# Mutating a nanobody against an actinomycete anti-anti-sigma factor

Target, an anti-anti-sigma factor from Actinomycetes: METGPGTVRLHVTGDLDYETTEELVGAVRPRLTGRPAPDDLHLDFAALSTCDSTGLSGLLLIHRLAGARGTRLHLDNRPRFLERFLEITGTLEHLTAPPGEEPPGQAEDPERQPGAV

Starting nanobody, numbered sequentially along the chain: EVQLVESGGGLVQPGGSLRLSCAASGFTISTSPMAWFRQAPGKEREGVSGIDARNGNAYYADSVKGRFTISSDNAKNTVYLQMNSLRPEDTAVYYCARVRFIFEDMSGPIEYAYWGKGTLVTVSS

Computed backbone of the complex, before any changes:
Amino acid sequence: METGPGTVRLHVTGDLDYETTEELVGAVRPRLTGRPAPDDLHLDFAALSTCDSTGLSGLLLIHRLAGARGTRLHLDNRPRFLERFLEITGTLEHLTAPPGEEPPGQAEDPERQPGAV
Amino acid sequence: EVQLVESGGGLVQPGGSLRLSCAASGFTISTSPMAWFRQAPGKEREGVSGIDARNGNAYYADSVKGRFTISSDNAKNTVYLQMNSLRPEDTAVYYCARVRFIFEDMSGPIEYAYWGKGTLVTVSS
């Protein structure tokens, strides 16, 4: 949705990898760190062809930058390969959770039983 | 190989109209967003309009909203830019491009994957 002042939508096409991830992050960072921060950032992946671990690291960075400002990140139109990649790596829920909401087991130090050490 | 061939440029008076065409080969235009950008002598490249030919959604720079219309004909693998109410400030070489990254508000950086040789539009009284 391109009509609200707090909504930013970016189309990401082709390969998201070592050669392209810095370009994506560089395009997005000013929108997430400037004033005012958007309410929502939509990354549209309908035309994405590949994504590797470098690309995933870029998405995780974008998620962190958005979360620091309360910006909701949306990973729209994920191709099947991307959906599976995010599921296998265990990152899908983290990347698609609302700001300030953390998956169970990530936000706290596990309690140690006294005799376990 | 990917090719983008622009045509339809020319000399026109202020207030006139031109229709640019971009014939694509080597890929199908409905597989990724397409854009027009322009560059006047001594100026930075400027995004003009973009289209997602899968659904027909169109995006425009503020400087051309209401005057320019982007469209596509998927059967001909061709993107068009209808330019109305032309102004001297619209004088530039116009390029058709396949984009890598594009914001729908057309502000901020645009990464272009491939672009053509361009077609010159001159708006002069």
């Amino acid at each position: 949705m391109e009509t609200g002042p707090g909504t930013v939508r970016l189309h990401v096409t082709g390969d998201l990898d070592y050669e392209t991830t810095e370009e994506l992050v560089g395009a997005v960072r000013p929108r997430l760190t400037g004033r005012p921060a958007p309410d929502d950032l939509h990354l549209d992946f309908a035309a994405l062809s590949t994504c590797d671990s470098t690309g995933l690291s870029g998405l995780l960075l974008i998620h962190r930058l958005a979360g620091a400002r309360g910006t909701r990140l949306h990973l729209d139109n994920r191709p099947r390969f991307l959906e599976r990649f995010l599921e296998i790596t265990g990152t899908l829920e983290h990347l698609t959770a609302p700001p300030g909401e953390e998956p169970p087991g990530q936000a706290e130090d596990p309690e140690r039983q006294p005799g376990a050490v | 190989e990917v090719q983008l061939v622009e045509s339809g440029g020319g000399l026109v008076q202020p207030g006139g109209s031109l229709r640019l065409s971009c014939a694509a080969s080597g890929f199908t235009i409905s597989t990724s967003p397409m854009a027009w950008f322009r560059q006047a002598p001594g100026k930075e490249r400027e995004g003009v309009s973009g289209i997602d030919a899968r659904n027909g959604n169109a995006y425009y720079a503020d400087s051309v909203k209401g005057r320019f219309t982007i469209s596509s004909d998927n059967a001909k693998n061709t993107v068009y830019l209808q330019m109305n109410s032309l102004r001297p400030e619209d004088t530039a070489v116009y390029y058709c491009a396949r984009v890598r990254f594009i914001f729908e508000d057309m502000s901020g950086p645009i990464e272009y994957a491939y672009w053509g040789k361009g077609t010159l539009v001159t708006v002069s009284s």

All structures, and all judgments of whether a mutation raised, lowered or preserved binding, were computed rather than measured.

## Tyr59Glu + Phe101Asn + Asp105Tyr

Tyr59Glu + Phe101Asn + Asp105Tyr was a large predicted loss for binding relative to the template, the best design so far (here the starting nanobody). In CDR2, Tyr59 had hydrogen-bonded to target His11. In CDR3, Phe101 had rested against target Leu10, Glu23 and Leu24, and Asp105 had formed a salt bridge with target Arg31. The mutant could not be placed reliably, but polar asparagine probably suited the leucines poorly.

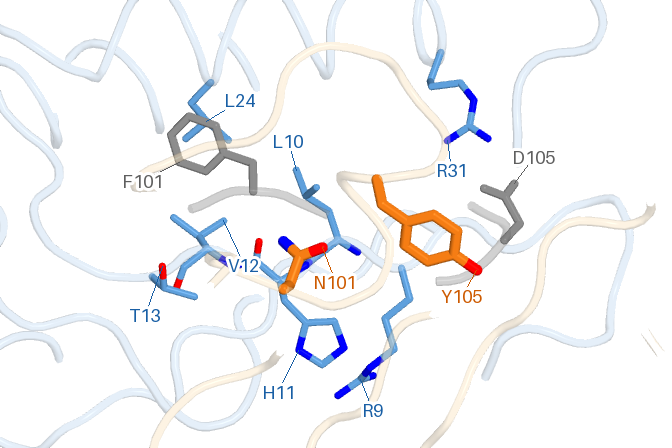
Phe101Asn and Asp105Tyr overlaid on the template's pose near target Leu10, Leu24 and Arg31, with old side chains gray, new ones orange and target residues blue. Only one of the repeated predictions is pictured each time, with dashes for its possible hydrogen bonds; only those that persist from model to model count as bonds in the text.

## Tyr59Ser + Phe103Ile + Glu104Asp

With Tyr59Ser + Phe103Ile + Glu104Asp, predicted affinity fell sharply. CDR3's Phe103 had covered target Val8, Leu10, Ala27, Val28 and Arg31, while Glu104 had reached target Arg9 and His11. No dependable pose emerged; all three replacements were smaller and may have fallen short of their partners.

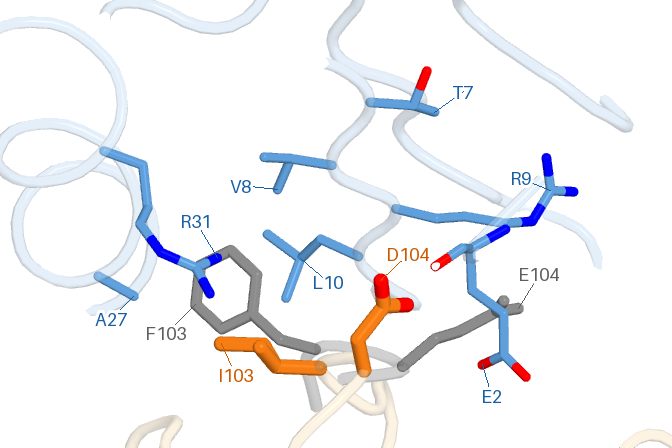
Phe103Ile and Glu104Asp overlaid on the template's pose near target Arg9, Leu10 and Ala27.

## Arg54Asn + Glu104Val

Upon Arg54Asn + Glu104Val, the complex was predicted to form less readily. CDR2's Asn54 lost arginine's salt bridge to target Asp44. Val104 kept the backbone bond to target Arg9 and touched target Thr3, but gave up the Arg9 salt bridge and His11 hydrogen bond. Backbone pairing apparently could not make up for the missing charges.

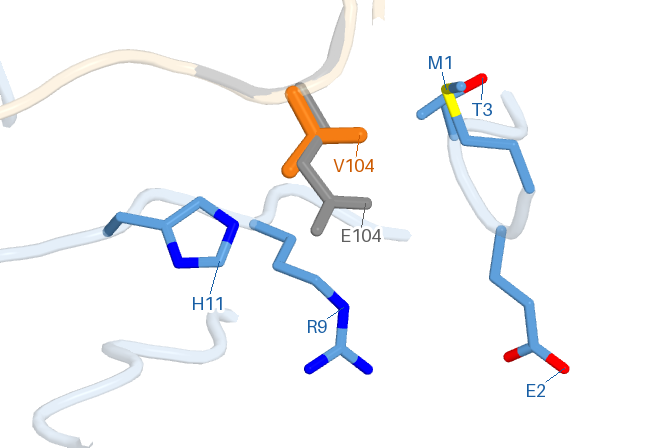
Glu104Val with target Thr3, Arg9 and His11.

## Arg54Ile + Phe103Glu

Arg54Ile + Phe103Glu was computed to be strongly affinity-reducing. Ile54 merely grazed target Ala47. Glu103 gained a salt bridge to target Arg31 but kept only Leu10 of the ring's nonpolar partners, and the binder shifted, losing contacts with target His11 and Thr13. A charge seemed a poor substitute for broad hydrophobic cover.

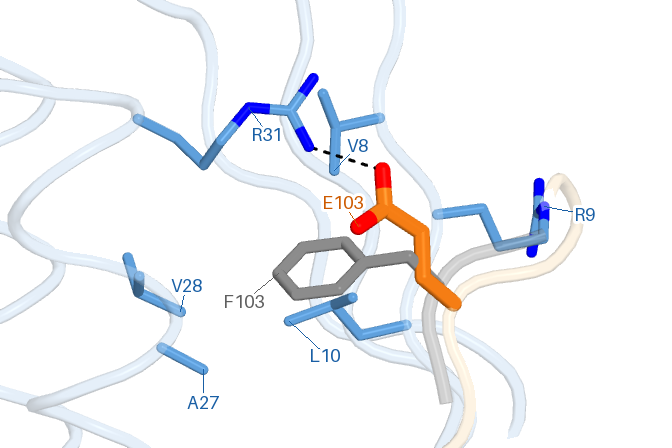
Phe103Glu with target Val8, Leu10, Ala27 and Arg31.

## Thr31Asn + Ser32Asn + Phe101Ile

Following Thr31Asn + Ser32Asn + Phe101Ile, the target was predicted to be bound better, and this mutant became the template. Ile101 met the same target residues as phenylalanine, Leu10, Glu23 and Leu24, so an aromatic ring appeared unnecessary there. Neither CDR1 asparagine held a steady contact, although Ser32 had touched target Thr13. Binder Arg54 gained packing against target Ala47 while Pro33 and Val99 lost contacts, leaving the improvement without a clear explanation.

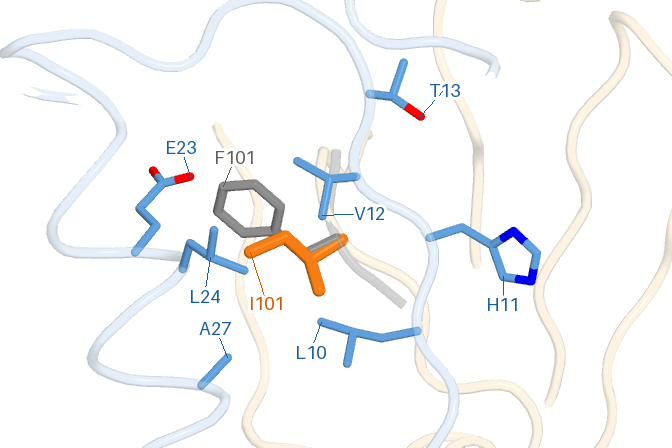
Phe101Ile with target Leu10, Glu23 and Leu24.

## Tyr59Ile + Arg100Leu + Phe103Leu

Under Tyr59Ile + Arg100Leu + Phe103Leu, modelled binding was far worse, with no trustworthy pose. CDR3's Arg100 had paired its backbone with target Thr13, leaned on Thr20 and formed a salt bridge with Glu23. Leucine could not supply that charge, and the aromatic rings at 59 and 103 vanished with it.

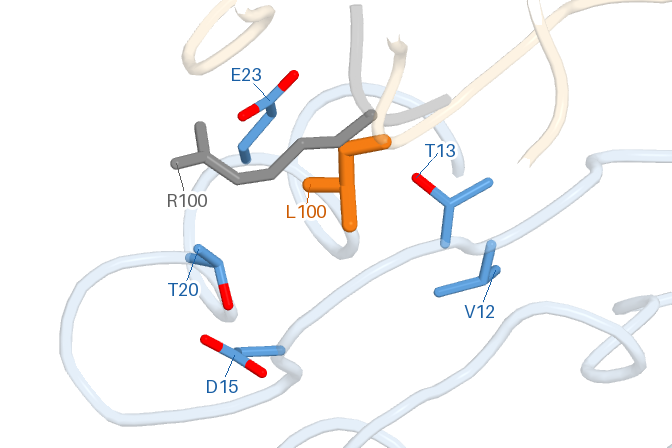
Arg100Leu with target Thr13, Thr20 and Glu23.

## Arg100Glu + Ile102Asp + Phe103Leu

Arg100Glu + Ile102Asp + Phe103Leu was a major predicted loss, and the binder's position was uncertain. Glu100 may have been repelled by target Glu23. CDR3's Ile102 had paired backbone to backbone with target His11, and aspartate favors such extended strands less than isoleucine does.

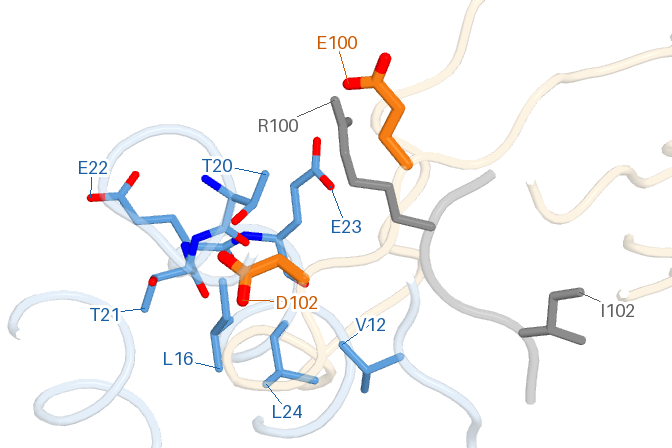
Arg100Glu and Ile102Asp overlaid on the template's pose near target Val12, Thr20 and Glu23.

## Phe103Ile + Glu104Ser + Ser107Glu

With Phe103Ile + Glu104Ser + Ser107Glu, computed affinity dropped steeply. Ile103 left target Val8 and Arg31 for Glu23 and Leu24, and the backbone partner of residue 104 switched from target Arg9 to His11, suggesting that CDR3 had slid along the strand. Glu107 lost serine's hydrogen bonding to target Arg31 despite its complementary charge. New contacts between binder Arg100 and target Asp15 evidently did not compensate.

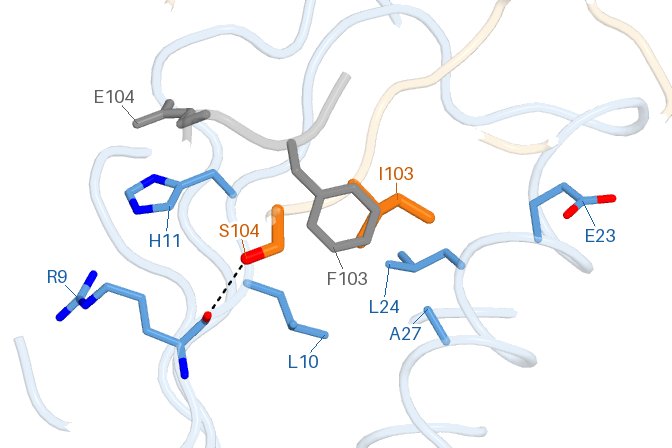
Phe103Ile and Glu104Ser near target Arg9, Leu10 and His11, with the old binder laid onto the new pose.

## Phe103Val + Ser107Glu

Upon Phe103Val + Ser107Glu, the complex was expected to form much less readily, and its geometry was unresolved. Both original CDR3 residues had contacted target Arg31. Valine was probably too small to span the surface from target Val8 to Arg31, though Glu107 may have shared the blame.

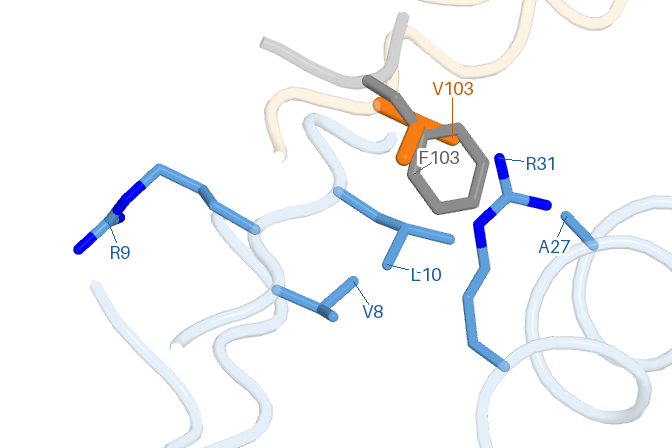
Phe103Val with target Val8, Leu10, Ala27 and Arg31.

## Tyr59Trp + Arg100Leu + Pro109Lys

Tyr59Trp + Arg100Leu + Pro109Lys was predicted to reduce affinity greatly. Trp59 lost tyrosine's hold on target His11, so aromaticity alone seemed insufficient. Leu100 kept the backbone bond to target Thr13 without the Glu23 salt bridge, and CDR3's Lys109 lost proline's packing against target Ala27. The binder shifted, gaining CDR1 contacts but parting Phe103 from target Val8.

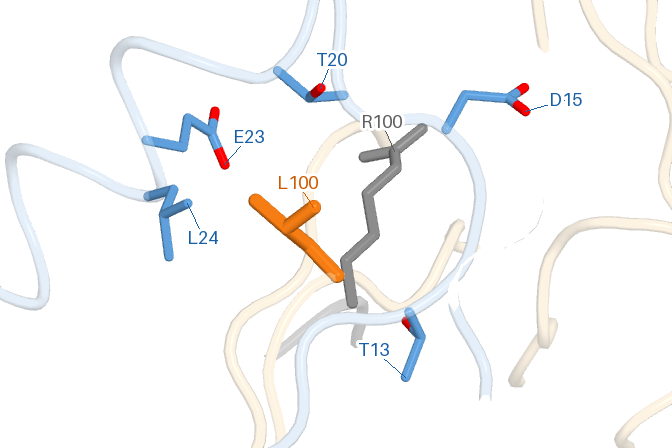
Arg100Leu with target Thr13, Thr20 and Glu23.

## Asn31Glu + Ile102His + Gly108Tyr

Following Asn31Glu + Ile102His + Gly108Tyr, the target was predicted to be bound far less well. The contacts did not explain this: binder Glu31 stayed free of the target, His102 kept its backbone bond and added packing against target His11, and CDR3's Tyr108 reached target Ala27. Replacing a branched residue and a flexible glycine may have strained the loop.

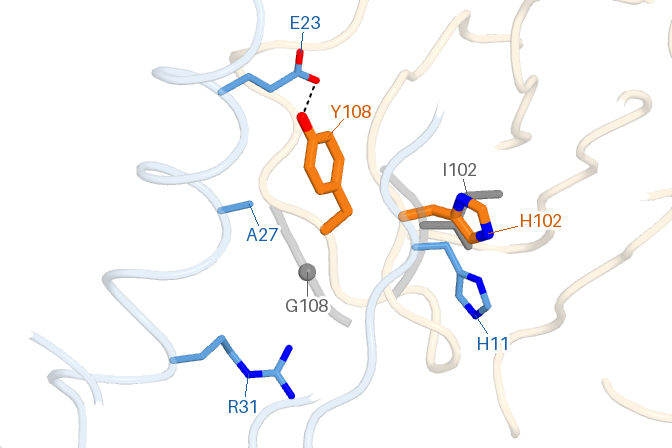
Ile102His and Gly108Tyr with target His11, Ala27 and Arg31.

## Asn31Ile + Asp52Gln

Under Asn31Ile + Asp52Gln, modelled binding was better, and both mutations entered the template. In CDR2, Asp52 had only skimmed target Ala47, whereas the longer, neutral glutamine lay against target His11, as binder Ile102 now did too. Ile31 brushed target Thr13. Fuller cover of this strand plausibly helped, though neither mutation was tested alone.

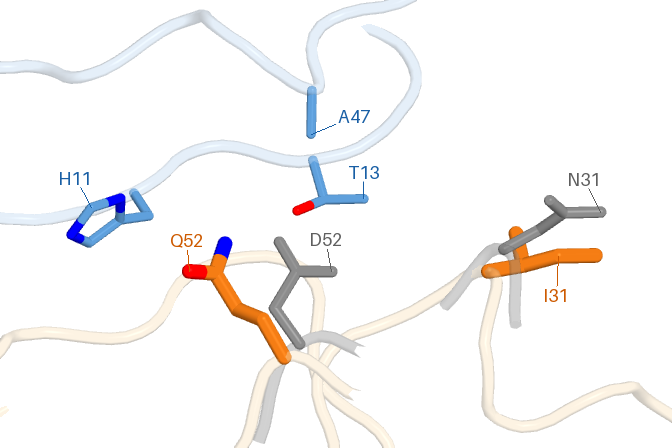
Asp52Gln and Asn31Ile with target His11, Thr13 and Ala47.

## Pro33Ser + Ala53Leu + Glu111Pro

Pro33Ser + Ala53Leu + Glu111Pro was a predicted gain for binding and became the template. CDR1's Ser33 kept proline's packing against target Thr13 and added a hydrogen bond. CDR2's Leu53 made no lasting contact, and CDR3's Pro111 lightly touched target Glu23, removing an acid from its vicinity. Binder Gln52 and Arg54 gained hydrogen bonds to target Thr13 and Ser49, respectively. These polar contacts may have outweighed the loss of some packing on target His11 and of binder Asp105's salt bridge.

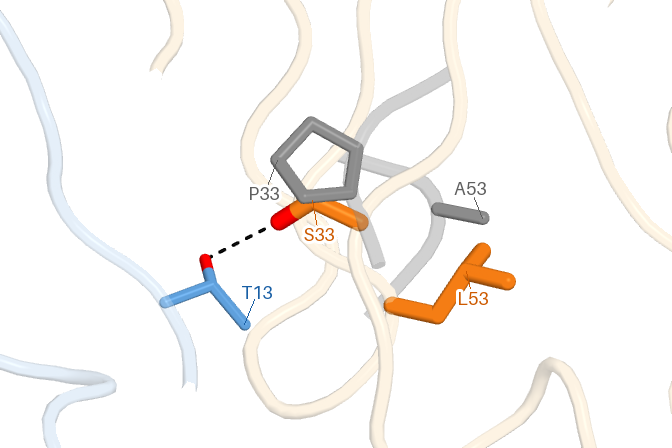
Pro33Ser and Ala53Leu with target Thr13.

## Ile102Leu + Pro111Leu

With Ile102Leu + Pro111Leu, predicted affinity fell. Leu102 preserved the backbone bond to target His11, and Leu111 reached target Gly26. However, binder Ile101 exchanged target Leu10 for Val12, Gln52 moved its hydrogen bond from target Thr13 to His11, and Arg54 released target Ser49. Small changes within CDR3 seemed to disturb neighboring contacts.

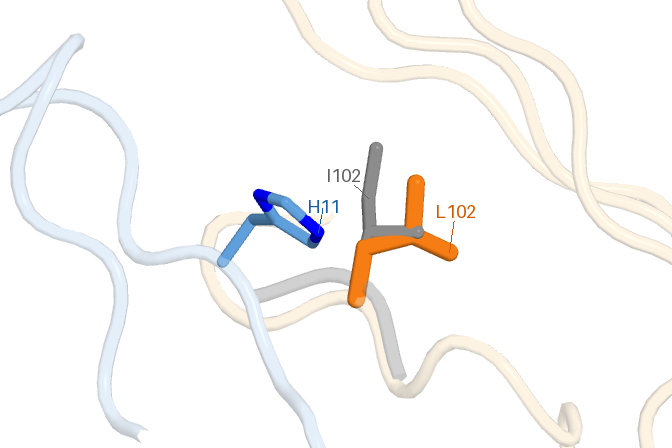
Ile102Leu with target His11.

## Arg54Leu + Glu104Trp

Upon Arg54Leu + Glu104Trp, the complex was computed to form far less readily, and no convincing pose was found. Leucine could not reproduce Arg54's hydrogen bond to target Ser49, and bulky, neutral tryptophan could not replace Glu104's salt bridge to target Arg9.

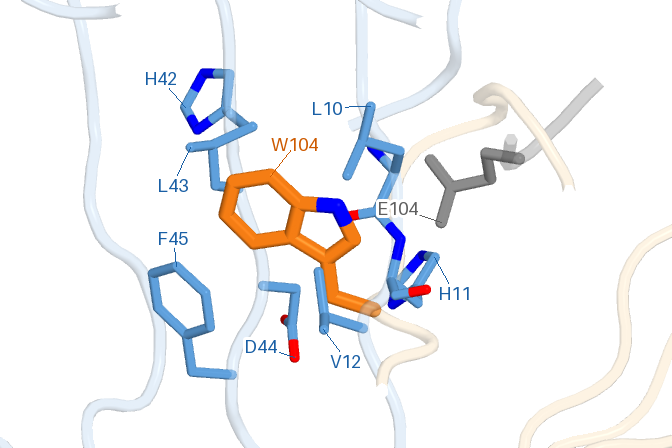
Glu104Trp overlaid on the template's pose near target Leu10, His11 and Asp44.

## Ile102Leu + Asp105Tyr

Ile102Leu + Asp105Tyr was modelled as strongly affinity-reducing, with no reliable placement. Asp105 no longer had a steady partner and Ile102 bonded to target His11 only through its backbone, so lost side-chain contacts offered no explanation. Either residue may have helped shape CDR3.

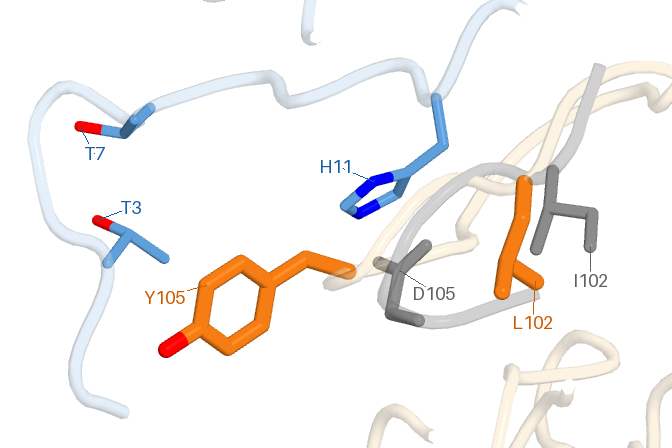
Ile102Leu and Asp105Tyr with target Thr3, Thr7 and His11.

## Tyr59Leu + Ile102Leu + Asp105Leu

Following Tyr59Leu + Ile102Leu + Asp105Leu, the target was expected to be bound much more weakly, and the pose was indeterminate. Leu59 lacked the hydroxyl and ring that had engaged target His11, probably compounding any disturbance of CDR3 by the other leucines.

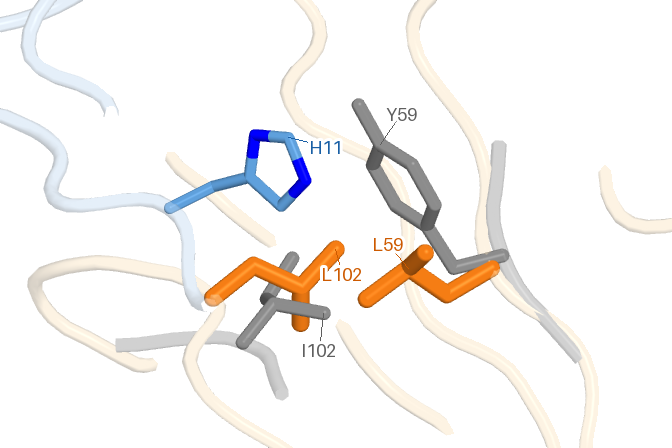
Ile102Leu and Tyr59Leu overlaid on the template's pose near target His11.

## Arg100Val + Ile102Leu + Gly108Ser

Under Arg100Val + Ile102Leu + Gly108Ser, predicted binding was far worse, although the contacts hardly changed and gave no reason. Val100 and Leu102 kept their backbone bonds to target Thr13 and His11, and Ser108, like glycine, only grazed target Arg31. Loop preferences, or losing a positive charge near target Glu23, may have mattered.

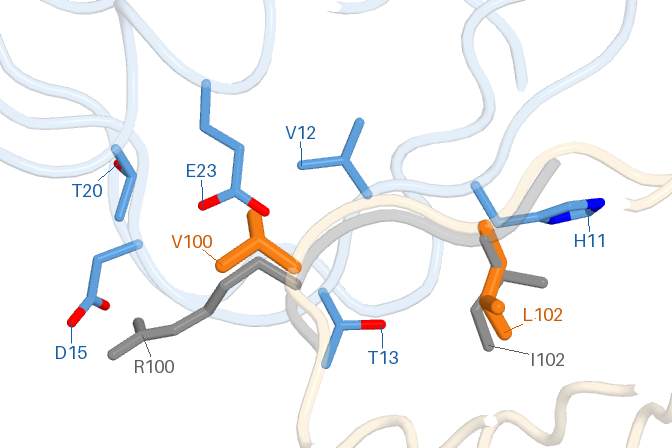
Arg100Val and Ile102Leu with target His11, Thr13, Thr20 and Glu23.

## The final design

The best design carried Thr31Ile + Ser32Asn + Pro33Ser + Asp52Gln + Ala53Leu + Phe101Ile + Glu111Pro. It had a confidently modelled interface and was predicted to bind far better than the starting nanobody.

Final sequence: EVQLVESGGGLVQPGGSLRLSCAASGFTISINSMAWFRQAPGKEREGVSGIQLRNGNAYYADSVKGRFTISSDNAKNTVYLQMNSLRPEDTAVYYCARVRIIFEDMSGPIPYAYWGKGTLVTVSS

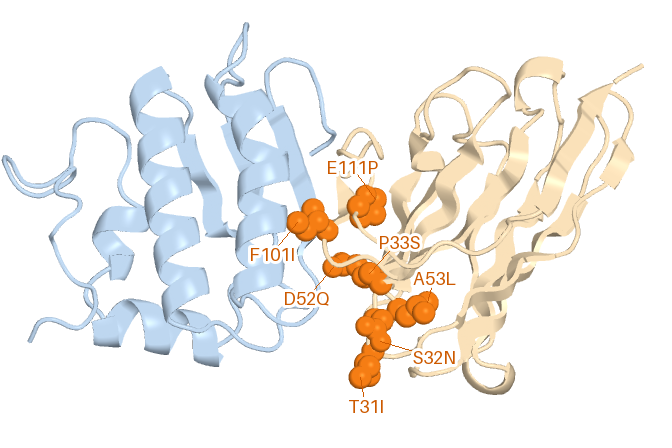
The final complex, with the target pale blue, the binder pale orange and side chains that differ from the start as orange spheres.

## What this target wants from a binder

The predictions favored an extended CDR3, with the backbones of binder residues 100, 102 and 104 paired with target Thr13, His11 and Arg9. Between them, hydrophobic Ile101 and aromatic Phe103 covered the surface where that strand meets the helix bearing target Leu24 and Ala27. Arginine was preferred at 100, near target Glu23, strand-favoring isoleucine at 102, and glutamate at 104, reaching target Arg9 and His11. Binder Ser107 and Pro109 held the helix at Arg31 and Ala27.

Outside CDR3, the models favored neutral hydrogen-bonding side chains, namely binder Ser33, Gln52 and Tyr59, around target His11 and Thr13, with Arg54 reaching target Ser49.

Because mutations always came in groups, individual effects remained inferences. Still, the predictions argued against shrinking or charging Phe103, replacing Tyr59, Arg100, Ile102 or Glu104, and altering Asp105 or Gly108 merely because they made little contact with the target.